The target was a bacterial acylphosphatase, a small enzyme that hydrolyses acyl phosphates.

Target sequence: MKRAHIWVSGKVQGVFYRATAKEIAKRLRLKGWVRNLPDGRVEIVAEGDEDALRAFVDWCWEGPPLARVEDVKVVWEEATGEFDDFYVRY

Starting sequence of the 66-residue minibinder: EDEDEEDEKNYIFIFYIIKGIPTPYPIPLKDKKQAEIAVAALRAKGLKVQVTTKGKAAAKKWYAKQ

Structure prediction before any mutation:
């Protein structure tokens, strides 16, 4: 089990990025959260299978159809096991 | 929690598959024009798209046929 801390830059707020990321994460059996940052980025913490996390990061570069993703920063961390679901955080 | 049930009825779901990942994309009914733009963008990428107001549960049948 791995952990990815992710920041997504671009036109990524106001395009249902968080709602879609939640659905994708649940399908990939990832736990964690997604939120909008005040600076316009989307921040994600996800824990789960390494291959599932890599697929999730690939999706983050695509985003939902109305997004224009300009950058995805990923910091790989040790999983904590602290999450029981995947949430939209505010 | 009452908002969650009403929210599904108030959403257009756009189903597609990108990078091998089945994606249910929810857009509120009040934003129908954005849904039309999103569908056109997905189809321009060569993706098959299903649009429904019947909630996320409709996705299972559609994805199985793809």
């Amino acid at each position: 089990m791995k952990r990815a801390h992710i920041w997504v830059s671009g036109k990524v707020q106001g395009v249902f990025y968080r709602a879609t990321a939640k659905e994708i994460a649940k399908r990939l059996r990832l736990k964690g959260w997604v939120r909008n940052l005040p600076d316009g980025r989307v921040e994600i913490v996800a824990e789960g299978d390494e291959d599932a996390l890599r697929a999730f990061v690939d999706w983050c570069w695509e985003g939902p159809p109305l997004a224009r993703v300009e950058d995805v920063k990923v910091v790989w961390e040790e999983a904590t096991g602290e999450f029981d679901d995947f949430y939209v955080r505010y | 929690e009452d908002e969650d049930e009403e929210d599904e009825k108030n959403y257009i779901f756009i189903f597609y598959i990108i990078k091998g990942i089945p994606t249910p994309y929810p857009i509120p009914l009040k934003d129908k024009k954005q849904a039309e733009i999103a569908v056109a963008a997905l189809r321009a990428k060569g993706l098959k798209v299903q649009v429904t107001t019947k909630g996320k549960a409709a996705a299972k049948k559609w994805y199985a046929k793809q």

The site on the target comprised two helical stretches and their neighbouring loops. The helices presented charged side chains (E23, R27, D58 and E62) alongside A19, T20, I24 and W59, while the loops offered a largely nonpolar surface at F16, P64, P65 and L66. The binder faced this site with two strands, two helices and parts of its loops.

All structures and binding effects described here were predicted by computation and were not measured in the laboratory. Each mutant was made from, and compared with, the best design so far, termed the reference. Its mutations were carried forward only if it improved on that reference.

## Y16H

The predicted outcome of Y16H was a loss of binding to the target. In the starting design, Y16 on the binder's first strand lay against target P65. The mutant could not be placed reliably, so its contacts were unknown. Aromatic rings pair well with proline, and the smaller, more polar histidine may have been a poorer match.

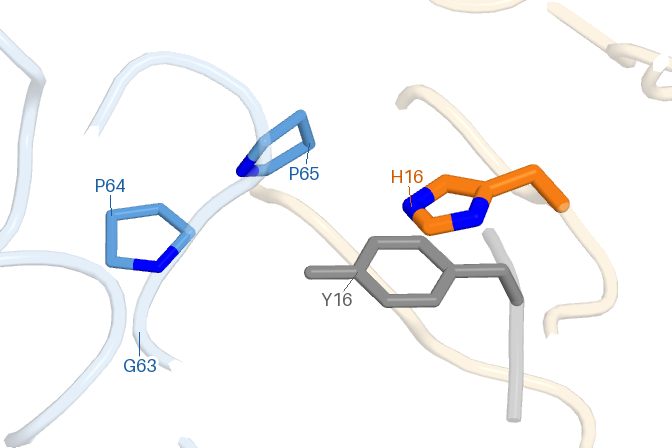
Y16H near target G63, P64 and P65, with the old side chain in gray, the new one in orange and target residues in blue. These views use one predicted model apiece and draw its polar contacts as dashes; the text counts only contacts that most of the models share.

## K19G and T23I

Together, K19G and T23I seemed to hurt predicted binding. Binder K19, in a loop, had touched target D58, and T23, on the second strand, had touched target I24. No dependable arrangement emerged for the mutant. Glycine removed a side chain and isoleucine replaced a hydroxyl with nonpolar bulk, but their effects could not be separated.

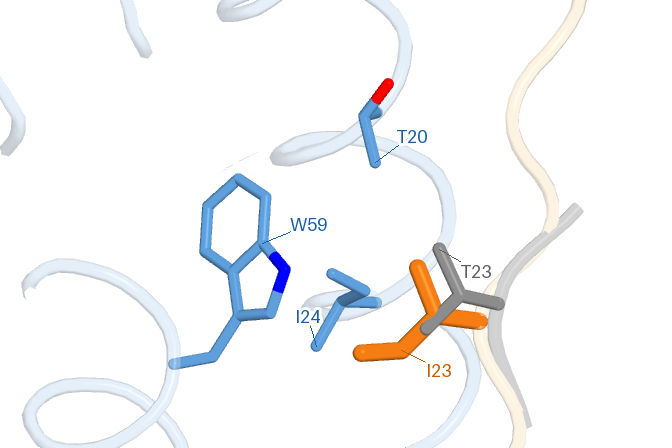
T23I with target T20, I24 and W59.

## Y63D

The Y63D mutant was modelled as likely to bind more loosely than the reference. Y63, in the binder's second helix, had rested against target R27. Although aspartate can pair with arginine, the mutant's placement was too uncertain to show such a pair. The loss suggested that a broad ring suited this position better than a short acidic group.

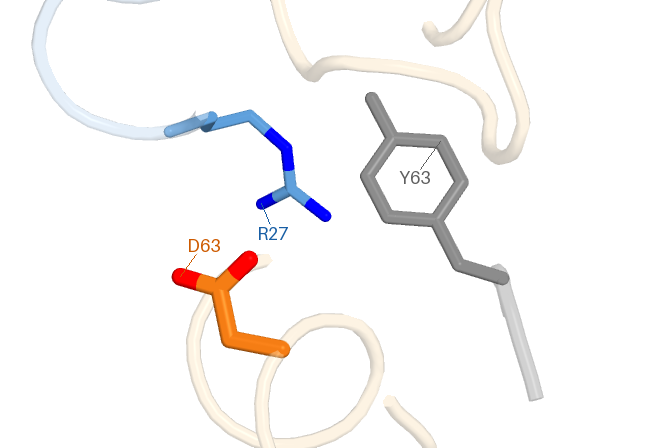
Y63D with target R27, the mutant superimposed on the earlier design's pose.

## T23G

The computed consequence of T23G was weakened binding. The mutation removed the second-strand side chain that had met target I24, and the resulting complex was poorly defined. Both the missing side chain and glycine's low preference for strands could have contributed.

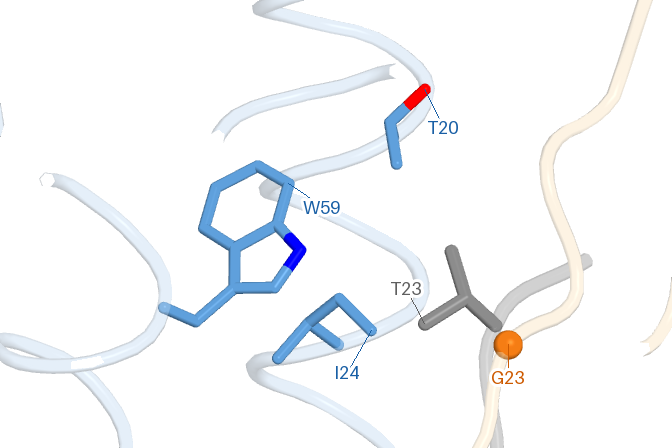
T23G with target T20, I24 and W59.

## P22Y

Compared with the reference, P22Y was predicted to reduce affinity. Binder P22, on the second strand, had lain against target R27 and formed a backbone hydrogen bond to it. The tyrosine's contacts could not be established. Proline restricts the backbone and may have held it in a shape suited to that bond.

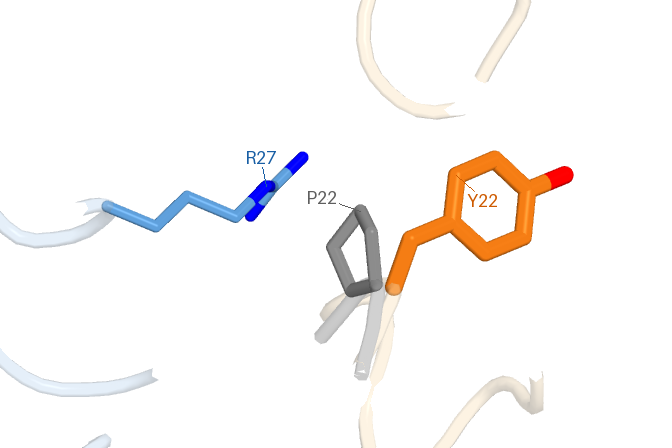
P22Y with target R27.

## I27T

The modelled outcome of I27T was a loss of binding. I27, further along the binder's second strand, had made a nonpolar contact with target F16. The mutant yielded no trustworthy complex, but a smaller, hydroxyl-bearing side chain would plausibly have covered the phenyl ring less well.

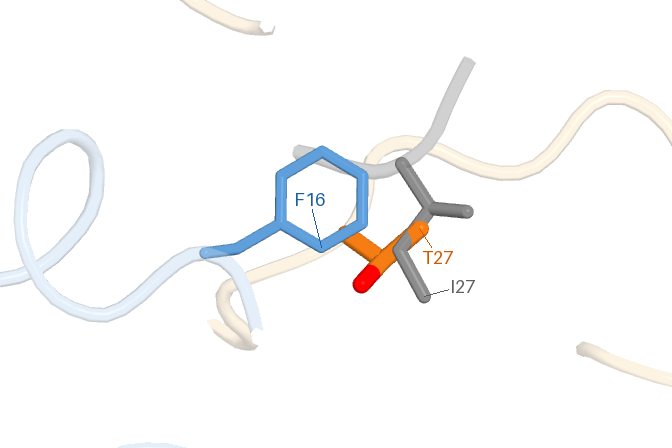
I27T with target F16.

## A41I

In the prediction, A41I appeared to help binding. A41, in the binder's first helix, had made no consistent contact, whereas I41 reached target P65. Binder K19 also gained contact with target E62, and binder Y25 with target L66. The larger hydrophobic side chain probably filled vacant space beside the proline. This mutant became the reference.

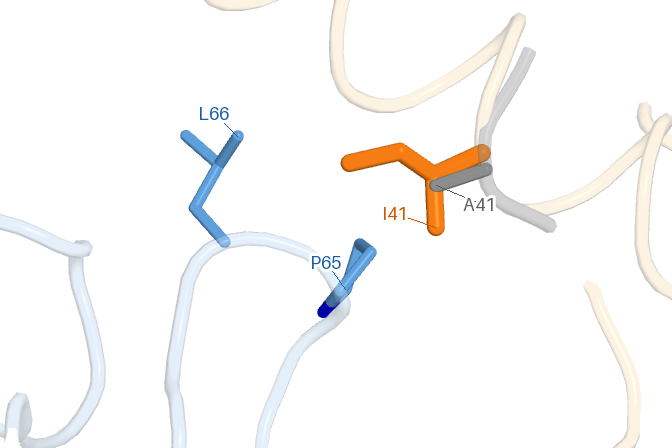
A41I with target P65 and L66.

## A38E

The A38E mutant was expected to bind far more loosely than the reference. A38, about a helical turn from binder I41, had nestled against target P65 and L66. The mutant's position on the target was unresolved. Glutamate was probably too large for this close approach, and its charge would have been poorly accommodated by nonpolar neighbours.

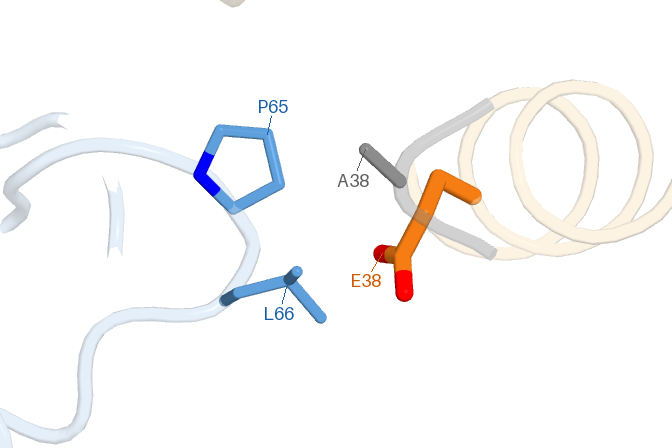
A38E with target P65 and L66.

## D2E and K60D

The predicted consequence of D2E with K60D was strengthened binding. In the binder's N-terminal loop, D2 had formed a hydrogen bond to the backbone of target F16, whereas E2 had no persistent partner. In the second helix, K60 had lacked a stable contact, whereas D60 formed a salt bridge with target R27. Binder P26 also gained contact with target T20.

Exchanging a positive charge for a negative one near arginine offered a plausible explanation, although neither mutation was tested alone. Both were carried into the new reference.

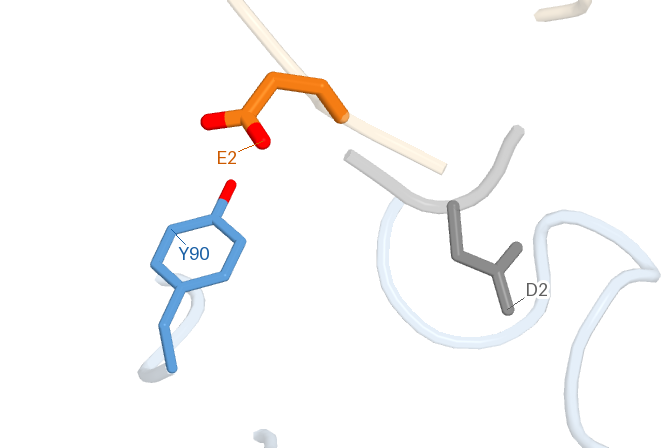
D2E with target Y90, the old binder superimposed on the new pose.

## I41L and L42Y

Relative to the reference, I41L with L42Y was predicted to reduce affinity greatly. Both original residues had met target P65 from the binder's first helix, and the mutant could not be positioned with confidence. Altered branching at position 41, the bulky ring at position 42, or both may have spoiled the fit around the proline.

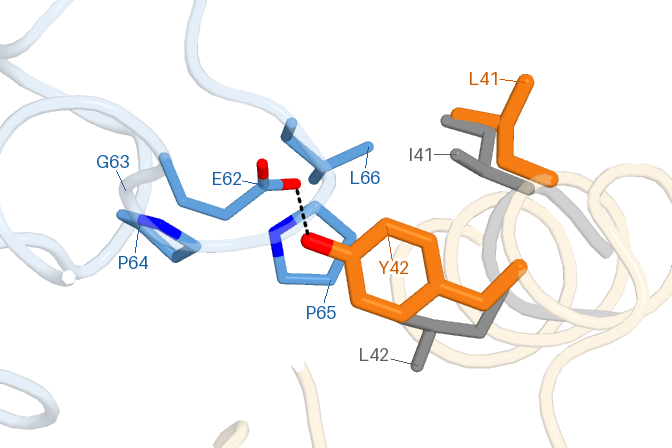
I41L and L42Y with target E62, G63, P64, P65 and L66.

## A38V

The computed outcome of A38V was a large loss of binding. Like alanine, valine contacted target P65 and L66, but binder I27, D31 and Q34 all lost contact with target F16. Taken with A38E, this suggested that the position had little spare room, and that even nonpolar bulk could displace other parts of the binder.

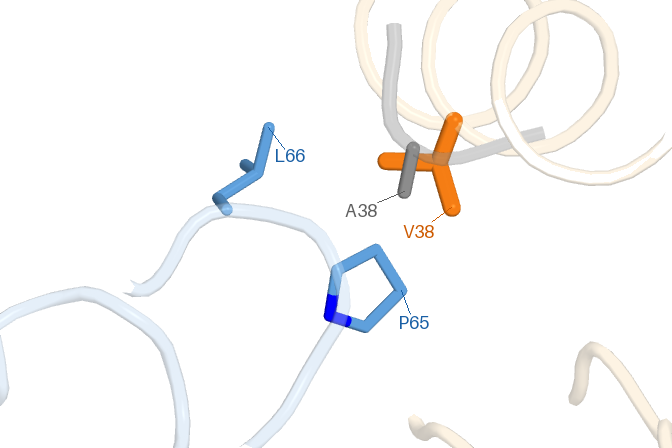
A38V with target P65 and L66.

## Y16W

Y16W seemed to hurt modelled binding severely. Tryptophan retained the first-strand contact with target P65, but binder K19 lost its salt bridge to target E62, while binder I21 and P26 lost contact with target W59 and T20, respectively. The larger ring may have shifted the binder. Since histidine had also fared poorly, aromatic character alone appeared insufficient.

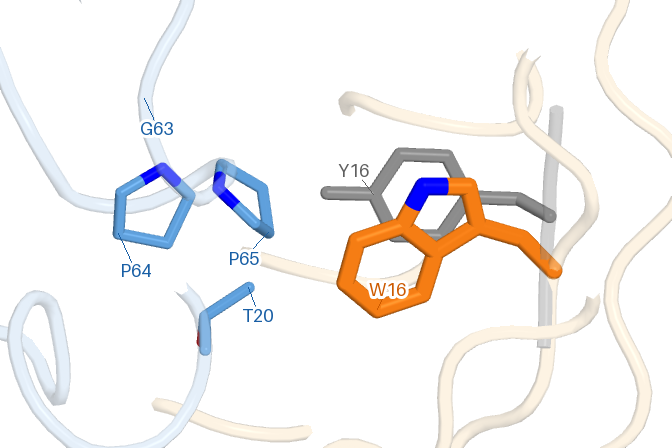
Y16W with target T20, G63, P64 and P65.

## Y25M

The Y25M mutant was predicted to bind far more tightly than the reference. Y25, on the binder's second strand, had formed a hydrogen bond to the backbone of target V15 and contacted target F16, T20, P64, P65 and L66. Methionine kept only the contacts with T20 and P65. Elsewhere, binder K19 gained a hydrogen bond to the backbone of target D58, while binder Y16 and A38 lost their close contacts with target P65 and L66, respectively.

These contacts did not readily explain so large a gain. The flexible methionine may have fitted with less strain than a rigid ring. Y25M was retained in the new reference.

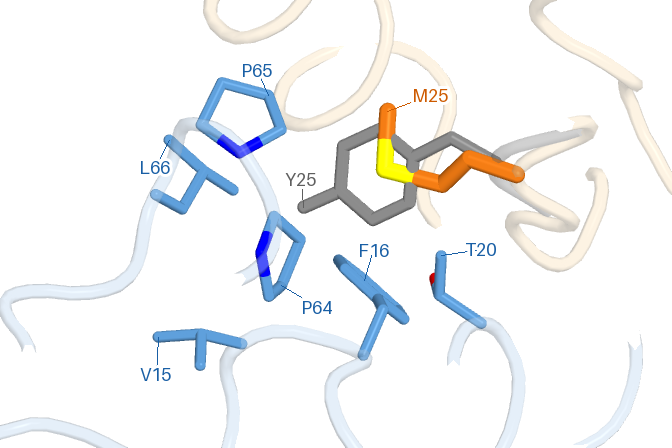
Y25M with target V15, F16, T20, P64, P65 and L66.

## Y16I and I18Y

The modelled consequence of Y16I with I18Y was greatly weakened binding. On the reference's first strand, Y16 only grazed target G63, P64 and P65, while I18 lay against target E62. No reliable complex was obtained for the mutant. Removing a ring at one position and adding one at the other may have disturbed packing, but neither change could be blamed individually.

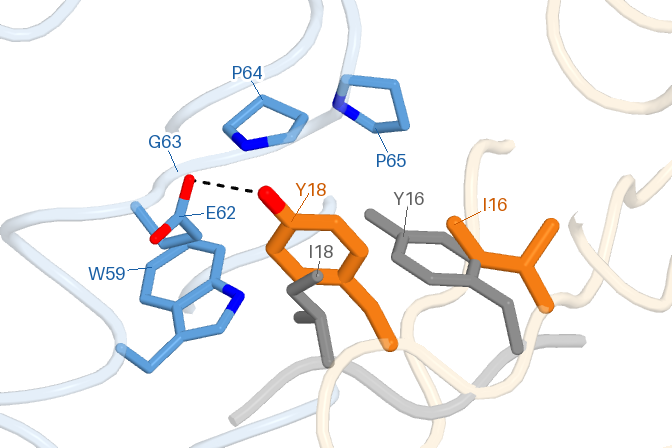
Y16I and I18Y with target W59, E62, G63, P64 and P65.

## P26I

Compared with the reference, P26I was predicted to reduce affinity sharply. P26, on the binder's second strand, had contacted target A19 and E23, and isoleucine kept only E23. Neighbouring binder M25 gained contacts with target F16 and P64, hinting that the strand had settled differently without proline's constraint. Those added contacts evidently did not compensate.

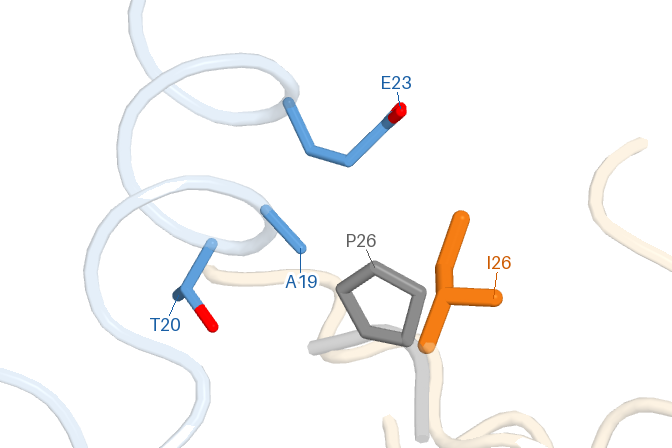
P26I with target A19, T20 and E23.

## P26I and K45R

The predicted outcome of P26I with K45R was a large loss of binding. Arginine preserved the salt bridge from the binder's first helix to target E62, and the changes around binder I26 and M25 repeated those of the single mutant. P26I was therefore the likely cause, and K45R did not rescue it.

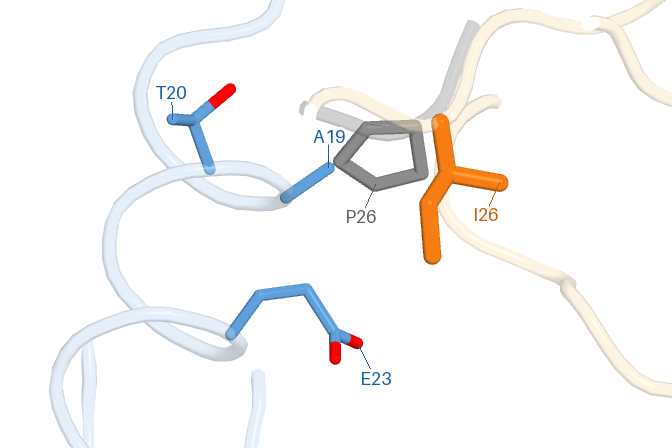
P26I in the double mutant, with target A19, T20 and E23.

## I18L

I18L appeared to hurt computed binding. Leucine still met target E62 from the first strand, but adjacent binder K19 no longer rested against that glutamate. Isoleucine's β-branched shape favours strands and may have positioned the following loop better.

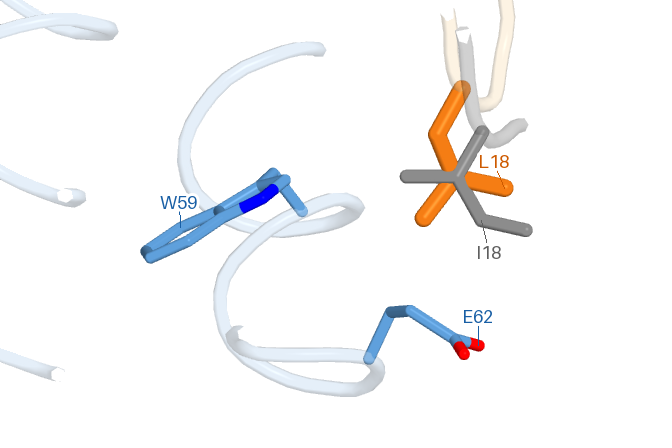
I18L with target W59 and E62.

## K56R

The K56R mutant was modelled as binding roughly on a par with the reference. From a binder loop, lysine had both lain against target E23 and formed a salt bridge with it, whereas arginine kept only the bridge. Positive charge thus seemed to be the main requirement. The mutation was not carried forward.

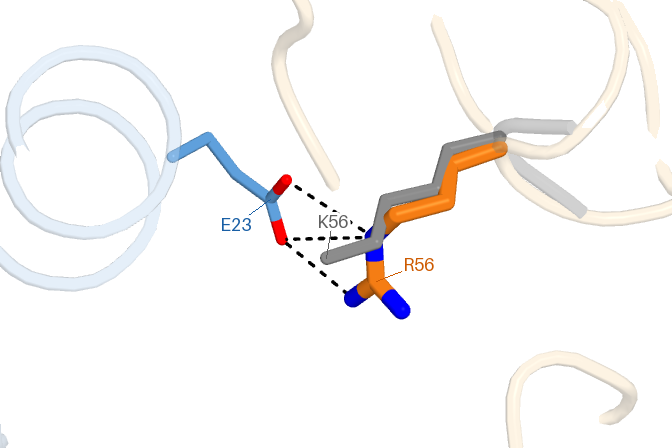
K56R with target E23.

## Y63I

The predicted consequence of Y63I was greatly weakened binding. Where tyrosine in the binder's second helix had lain against target R27, isoleucine scarcely reached it. Together with Y63D, this suggested that the ring's reach and flat face mattered, since neither an acidic nor an aliphatic replacement served as well.

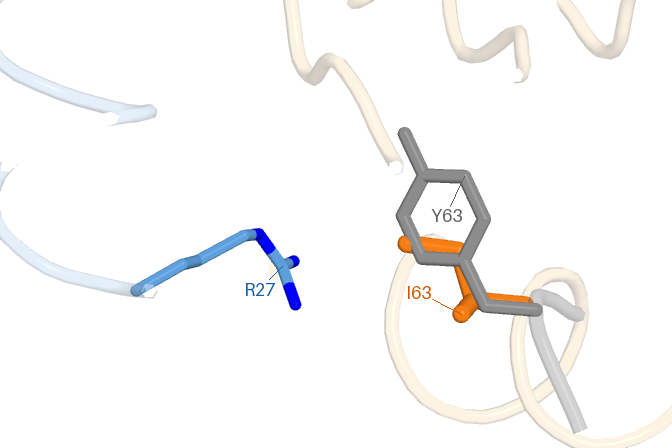
Y63I with target R27.

## The resulting design

The best design overall was the reference established by Y25M, which carried D2E, Y25M, A41I and K60D. It was predicted to bind far better than the starting design, and its interface was modelled with confidence.

Final sequence: EEEDEEDEKNYIFIFYIIKGIPTPMPIPLKDKKQAEIAVAILRAKGLKVQVTTKGKAAADKWYAKQ

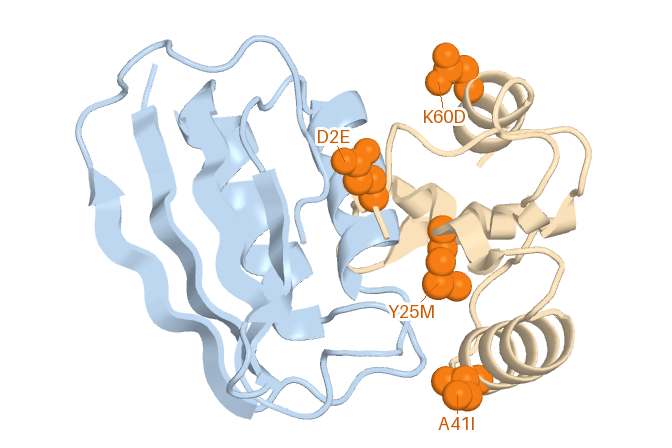
The final complex, with the target in pale blue, the binder in pale orange and side chains that differ from the start as orange spheres.

The predictions favoured closely fitted nonpolar side chains around target P65: a small alanine at binder position 38, isoleucine at 41 beside L42, and methionine over tyrosine at 25. Tyrosine remained preferred at 16, despite its marginal final contact. Target F16 was covered by binder I27, P28, D31 and Q34, with isoleucine favoured over threonine at 27. Along the binder's strands, the predictions supported keeping the β-branched I18 and T23 and the constrained P22 and P26.

On the target's helices, the favoured design matched charge with charge. Binder K19 and K45 paired with target E62, lysine or arginine at binder position 56 with target E23, and binder D60 with target R27, against which the aromatic binder Y63 also lay. The predictions argued against enlarging binder A38, replacing the rings of Y16 or Y63, exchanging P22 or P26 for bulky residues, and removing the side chain of T23. Overall, they rewarded suitable shape and charge more consistently than additional contacts.